The starting design is a 65-residue minibinder that sits against a largely helical site on SarZ, an HTH-type transcriptional regulator from Peptostreptococcus. All structures and binding effects described here are computed predictions, and none has been measured.

Target sequence: MINSLGRLISILYRKGNIYKNMILEDFNITASEQPFLSSLFNEDGVSQEYLSSKLLLDKASTTRSLQSLIDKGYIKKKRDDNDKRINRIFLTEKSKSIEKEIKARLENWNDILTSDLNESEKEMAYLILNKMVNNLNSCKKR

Starting binder: MTPAEARAEQQLLKADYREERREIREEIKDPDVRRRALKQLDRNIGAEWQALTDFLEEHPGEEDQ

In silico complex, binder last:
Amino acid sequence: MINSLGRLISILYRKGNIYKNMILEDFNITASEQPFLSSLFNEDGVSQEYLSSKLLLDKASTTRSLQSLIDKGYIKKKRDDNDKRINRIFLTEKSKSIEKEIKARLENWNDILTSDLNESEKEMAYLILNKMVNNLNSCKKR
Amino acid sequence: MTPAEARAEQQLLKADYREERREIREEIKDPDVRRRALKQLDRNIGAEWQALTDFLEEHPGEEDQ
């Protein structure tokens, strides 16, 4: 019987990417770009390194996604006023104007994922998945 | 994971690929977004396939009885 957690996680990841590409198509925002916008909607003006670390993505992937969003006019990069070695990432008015719509569409995906879960199960899913993520971070340090 | 489970997962991955490829072609209308989604699917499926292949190469001759 094939019921590995790895396979289930992979299916959710791939299906989530398809869904995100589909629902964000008219904004020309991809599944790879979406996490950066969502992070900035919650905390604007953070460094590129902070985004890479927070999203657990390598530097090359972060650079590509941020550059794509810059090219599309959704974000801009500005050198930090106090430390010129740091580049800060800011939302543009274009991205701010669509924030509410993007959040609503992404919430619908969460509703699909959790449609058969009660509130206690939703909370448990969050806690369990975060524990798994944290376990991977500890494993890498060993 | 056993080698038999890994081989079974590779077969499931083939079916996943066919279904997900069809889903992208049917649901994503913008040609550029569709092309990028298909490339992303190819990369993800390929990486998962390679991980299973690497496991099987590290465990030759182990059979799920």

The binder meets the target with two helices and the loop between them. On helix 1, Leu12 rests against target Ile2 and Arg7, while Asp16, Glu20 and Glu23 form salt bridges along a basic strip made of target Arg7, Arg14 and Lys15. Farther along, binder Ile24, Glu27 and Ile28 cover target Ile18, Asn21 and Met22, and the loop backbone hydrogen-bonds to target Glu25. Helix 2 runs back past target Asn21 and brings binder Asn44, Ile45 and Glu48 up to target Arg14.

## Glu48→Leu

The Glu48→Leu variant is predicted to bind the target far less strongly than the starting design. The glutamate on helix 2 lies against target Arg14 and forms a salt bridge with it. Leucine cannot pair with that charge, which may be why the binder no longer has a reliable placement. The starting design remains the current lead.

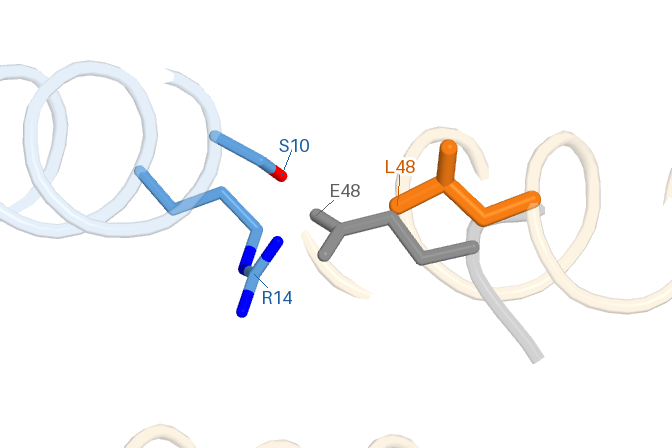
Glu48→Leu beside target Ser10 and Arg14, with the old side chain in gray, the new one in orange and target residues in blue. Here and below, any dashes link polar atoms that lie close in one sampled model; a bond that most other predictions lack is treated as absent in the text.

## Ile24→Lys

Should the binder carry Ile24→Lys, its affinity is expected to fall sharply. Ile24, on helix 1, makes a hydrophobic contact with target Ile18, and the lysine variant has no well-defined bound position. A charged group is probably a poor match for this nonpolar patch.

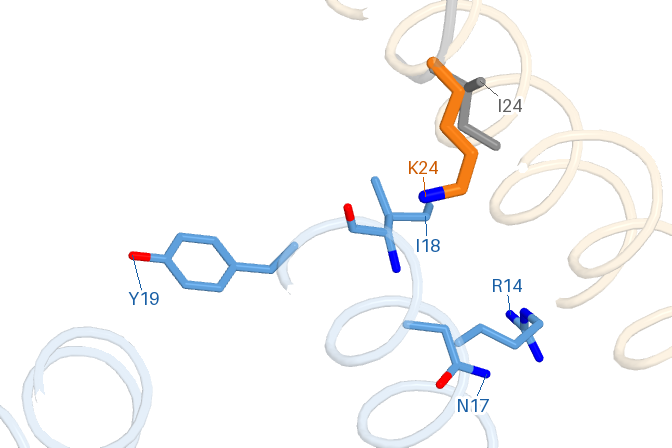
Ile24→Lys laid onto the earlier design's pose, with target Arg14, Asn17, Ile18 and Tyr19.

## Glu20→Gln

The computed binding call for Glu20→Gln is a large loss. From helix 1, Glu20 touches target Arg14, Lys15 and Ile18 and forms a salt bridge with the arginine. Glutamine has nearly the same shape but is neutral, and the variant fails to dock convincingly, which suggests that the charge matters.

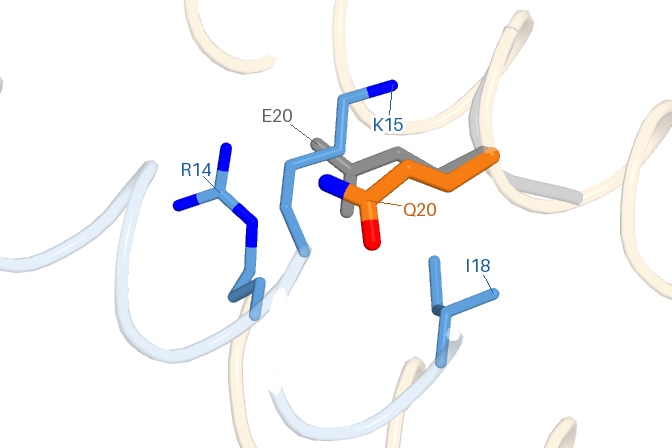
Glu20→Gln superimposed on the earlier design's pose, with target Arg14, Lys15 and Ile18.

## Ala37→Ser

In the prediction, the Ala37→Ser variant seems to bind more strongly than the current lead. The alanine on helix 2 rests against target Asn21. Serine keeps that contact and adds a hydrogen bond, a natural pairing for a small hydroxyl beside an amide. This apparently outweighs the loss of a hydrogen bond between binder Arg36 and target Asn28. Ser37 is carried forward.

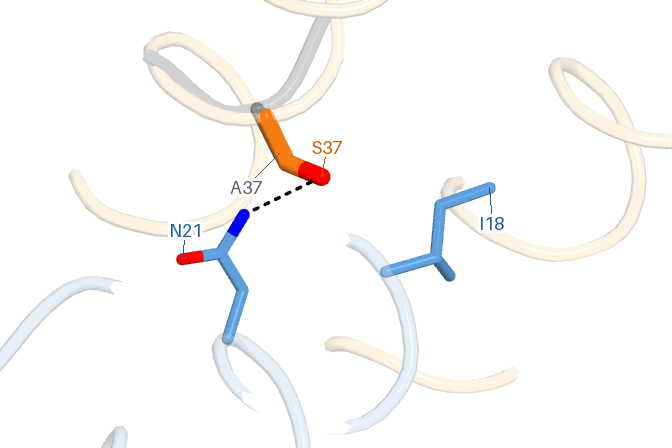
Ala37→Ser with target Ile18 and Asn21.

## Ile28→Gln

With Ile28→Gln in the binder, predicted affinity drops steeply. This loop isoleucine nestles against target Asn21 and Met22, whereas glutamine leaves the binder's position uncertain. A flexible, polar side chain likely cannot replace the branched hydrocarbon next to the methionine.

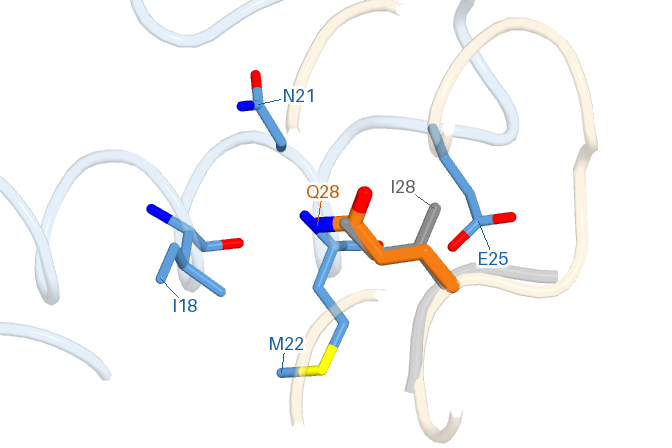
Ile28→Gln placed on the earlier design's pose, with target Ile18, Asn21, Met22 and Glu25.

## Ile45→Asp

For Ile45→Asp, the predicted result is a heavy loss of binding. Ile45 on helix 2 leans on target Arg14. Although aspartate could in principle pair with an arginine, no dependable complex emerges. The position seems to need nonpolar bulk, and another acid may sit badly among those already around that arginine.

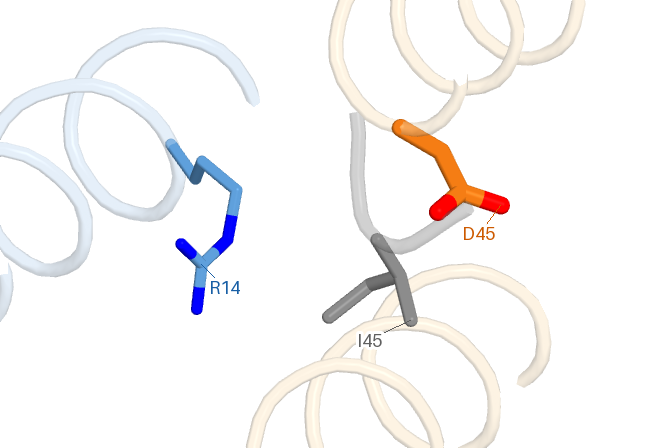
Ile45→Asp next to target Arg14.

## Arg36→Gln

The Arg36→Gln variant is modelled as binding more strongly than the current lead. Arg36 on helix 2 contacts target Thr30, but also holds its positive charge close to target Lys72. Neutral glutamine only grazes the threonine, so the benefit probably comes from relieving repulsion. Gln36 joins Ser37 in the current lead.

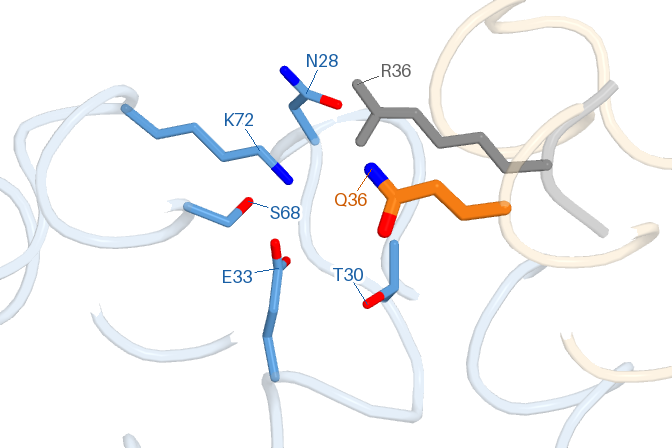
Arg36→Gln with target Asn28, Thr30, Glu33, Ser68 and Lys72.

## Leu41→Tyr

Should the binder carry Leu41→Tyr, its affinity is predicted to fall a long way. Leu41 on helix 2 hardly reaches target Arg14. Tyrosine does press against it, but binder Asn44 loses its own contact with that arginine, and binder Val33 comes away from target Asn21. The larger ring appears to gain its contact at the expense of how helix 2 fits overall.

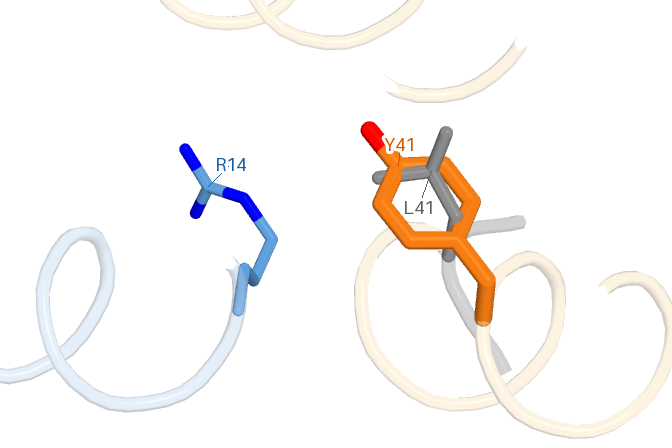
Leu41→Tyr beside target Arg14.

## Glu48→Ser

The modelled binding call for Glu48→Ser is a loss. Both the packing and the salt bridge with target Arg14 disappear, leaving serine in faint contact with target Ser10. As with leucine, the missing negative charge is a likely cause, and polarity alone does not seem to make up for it.

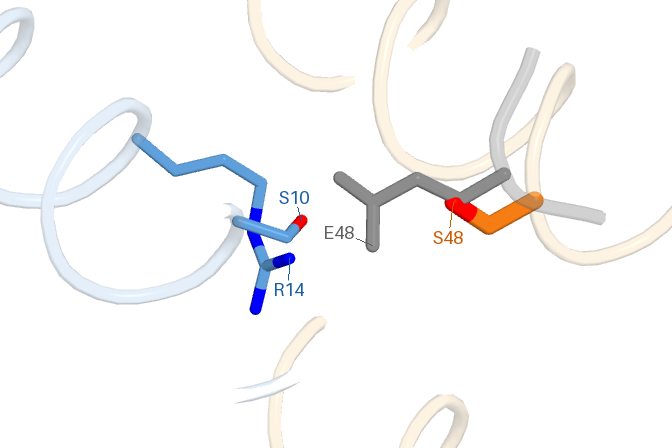
Glu48→Ser with target Ser10 and Arg14.

## Ser37→Leu

The Ser37→Leu variant looks, in the prediction, like a much weaker binder than the current lead. Serine fits against target Asn21 and hydrogen-bonds to it, while leucine yields no settled binding arrangement. Alanine also lacks the hydroxyl and still docks, so leucine's size is the more probable problem.

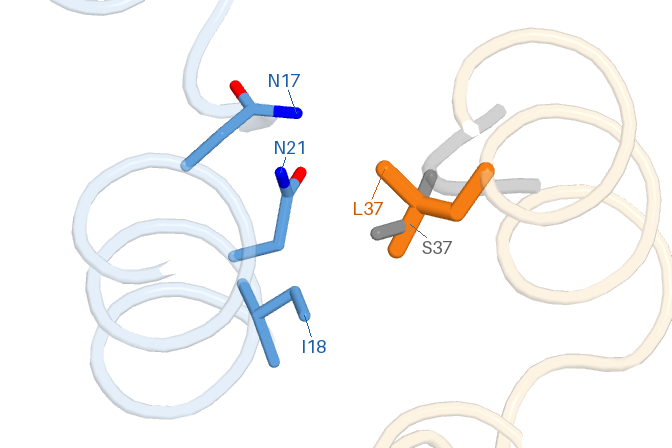
Ser37→Leu with target Asn17, Ile18 and Asn21.

## Asp16→Ser

If the binder takes Asp16→Ser, its computed affinity falls sharply. Asp16 on helix 1 forms salt bridges with both Arg7 and Arg14 of the target. Serine keeps neither and merely brushes Arg14, suggesting that a carboxylate between these arginines is an important anchor.

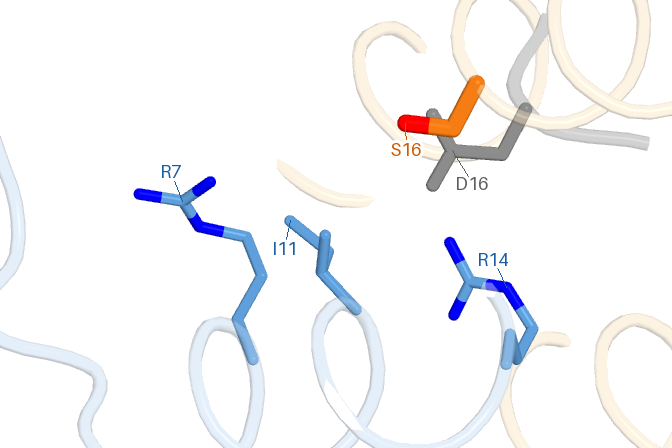
Asp16→Ser with target Arg7, Ile11 and Arg14.

## Asp32→Ser

The predicted binding call for Asp32→Ser is essentially no change. Neither side chain at this helix 2 position makes a lasting contact with the target, so there seems to be little to gain or lose. The current lead keeps Asp32.

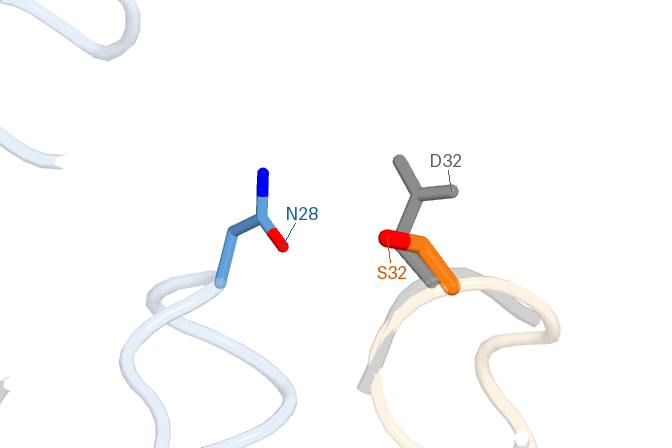
Asp32→Ser shown with target Asn28.

## Leu12→Asn

The Leu12→Asn variant is expected to bind less strongly than the current lead. Leu12 on helix 1 lies against target Ile2 and Arg7, and asparagine retains only the arginine contact. Its polar amide is presumably a poorer partner for the hydrophobic start of the target chain.

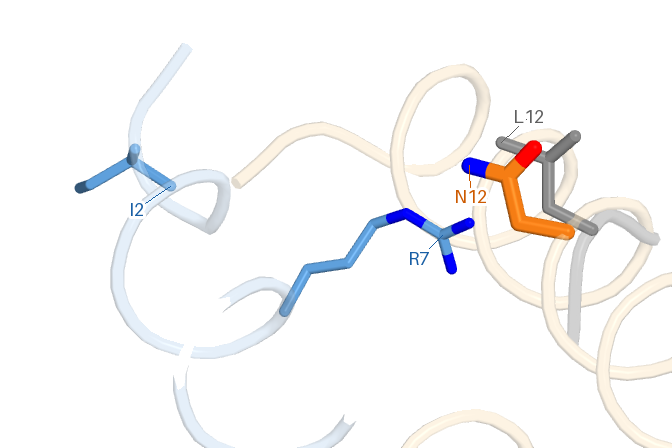
Leu12→Asn with target Ile2 and Arg7.

## Glu20→Thr

Should the binder carry Glu20→Thr, a steep drop in affinity is predicted. In the current lead, Glu20 touches target Arg14 and Ile18 and pairs with the arginine's charge. With threonine, the binder finds no convincing seat. The side chain is shorter as well as neutral, though the glutamine result suggests that losing the charge is damaging enough.

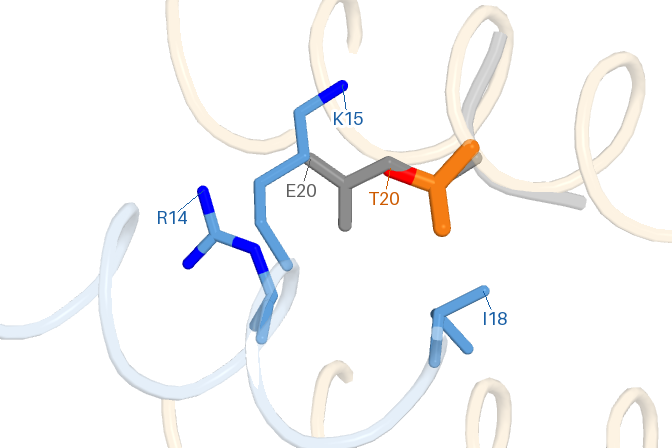
Glu20→Thr with target Arg14, Lys15 and Ile18.

## Glu27→Asp

For Glu27→Asp, the computed call is no real change in binding. Glu27, at the end of helix 1, rests on target Met22, and the shorter aspartate does the same. Exact reach seems unimportant here, and the swap is not kept.

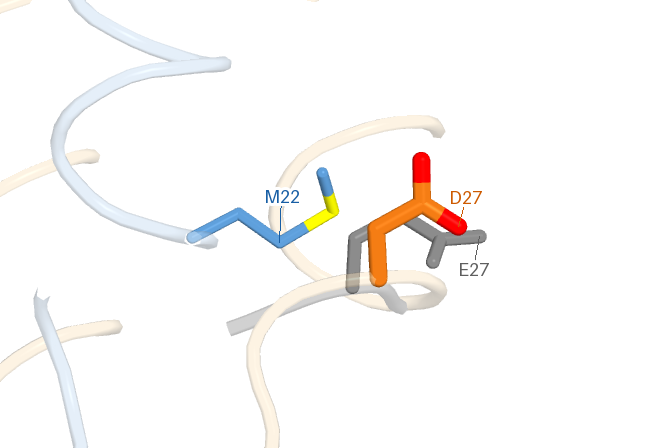
Glu27→Asp beside target Met22.

## Glu27→His

The Glu27→His variant is predicted to bind about as strongly as the current lead. Histidine also maintains the contact with target Met22, and a new contact between binder Asp30 and target Glu25 brings no clear benefit. Position 27 apparently does not need a negative charge. Glu27 stays.

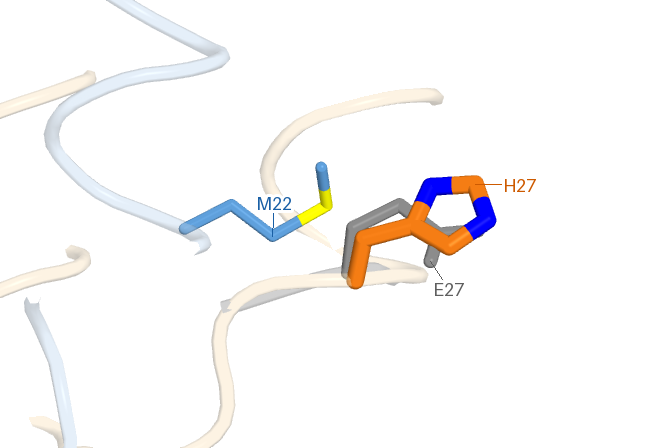
Glu27→His beside target Met22.

## Glu20→Tyr

With Glu20→Tyr in place, affinity is expected to fall greatly. A bulky, neutral ring replaces the glutamate that touches target Ile18 and forms a salt bridge with target Arg14, and the complex becomes poorly defined. Crowding may contribute, but what tyrosine shares with glutamine and threonine is the absence of a carboxylate.

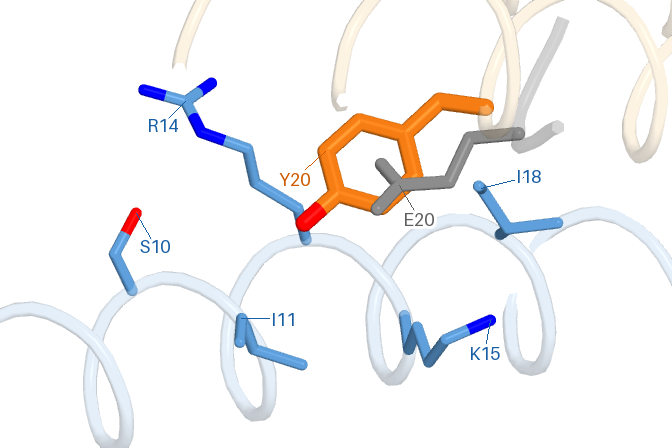
Glu20→Tyr with target Ser10, Ile11, Arg14, Lys15 and Ile18.

## Asp30→Asn

The predicted binding call for Asp30→Asn is a gain. In the binder's loop, Asp30 holds target Glu25 through a backbone hydrogen bond. Asparagine preserves that bond, settles against the glutamate, and adds hydrogen bonds to the backbone of target Glu25 and to target Asn28. Elsewhere, binder Leu12 picks up a contact with target Met1. The amide probably helps because it can donate hydrogen bonds and brings no negative charge near the glutamate. Asn30 is carried forward with Gln36 and Ser37.

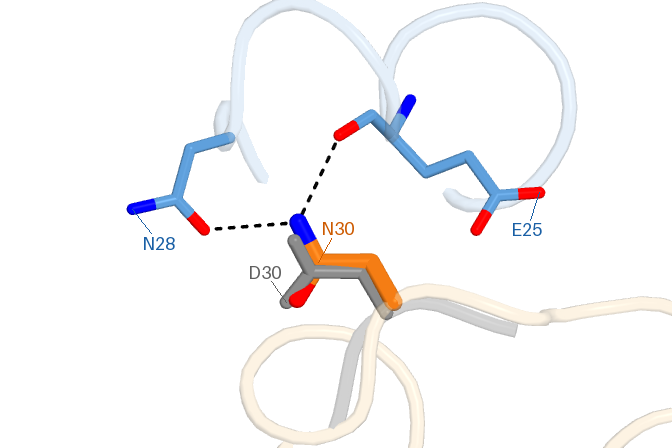
Asp30→Asn with target Glu25 and Asn28.

## Glu48→Lys

As modelled, the Glu48→Lys variant seems to bind less strongly than the current lead. The salt bridge with target Arg14 is gone, and lysine only skims target Gly6, Ser10 and Arg14. Binder Glu9 and Leu12 also lose their contacts with target Arg7 and Met1, respectively, and binder Gln40 loses its hydrogen bond to target Ser32. Together with the leucine and serine results, this points to a preference for an acid at position 48, and Glu48 is retained.

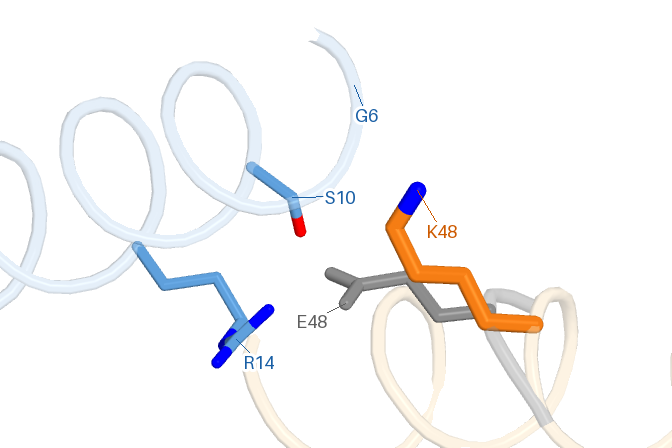
Glu48→Lys with target Gly6, Ser10 and Arg14.

## The resulting design

The best design overall carries Asp30→Asn + Arg36→Gln + Ala37→Ser. It is predicted to bind far better than the starting design, and its interface is modelled with confidence.

Final binder: MTPAEARAEQQLLKADYREERREIREEIKNPDVRRQSLKQLDRNIGAEWQALTDFLEEHPGEEDQ

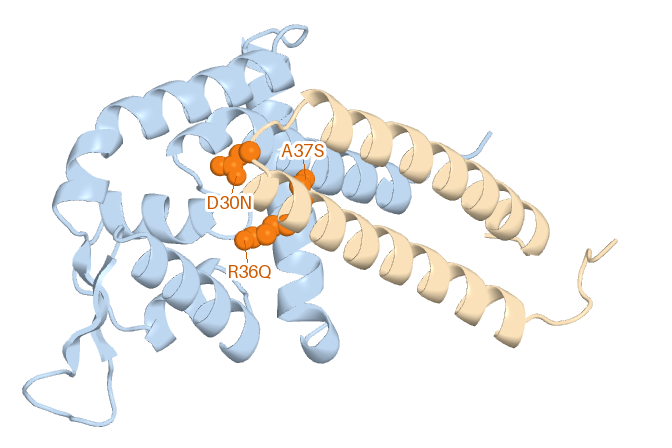
The whole final complex, with the target in pale blue, the binder in pale orange and the side chains of Asp30→Asn + Arg36→Gln + Ala37→Ser as orange spheres.

## What SarZ wants from a binder

The predictions favor acidic side chains around target Arg14, supplied by binder Asp16, Glu20 and Glu48, with Asp16 also reaching target Arg7. Every replacement tried at these positions weakens computed binding. Hydrophobic contacts are favored alongside them: binder Leu12 near the target's N-terminus, Ile24 on target Ile18, Ile28 on target Asn21 and Met22, and Ile45 against target Arg14.

Around the binder's loop and early helix 2, the predictions prefer neutral polar residues at particular spots. Asparagine at 30 offers hydrogen bonds to target Glu25 and Asn28, glutamine at 36 avoids a positive charge near target Lys72, and serine at 37 fits a hydroxyl against target Asn21. Binder positions 27 and 32 tolerate the swaps tried.

The changes to avoid, on these predictions, are removing the acids around target Arg14, putting polar or charged groups in place of the hydrophobic contacts, and adding bulk at binder position 37 or 41.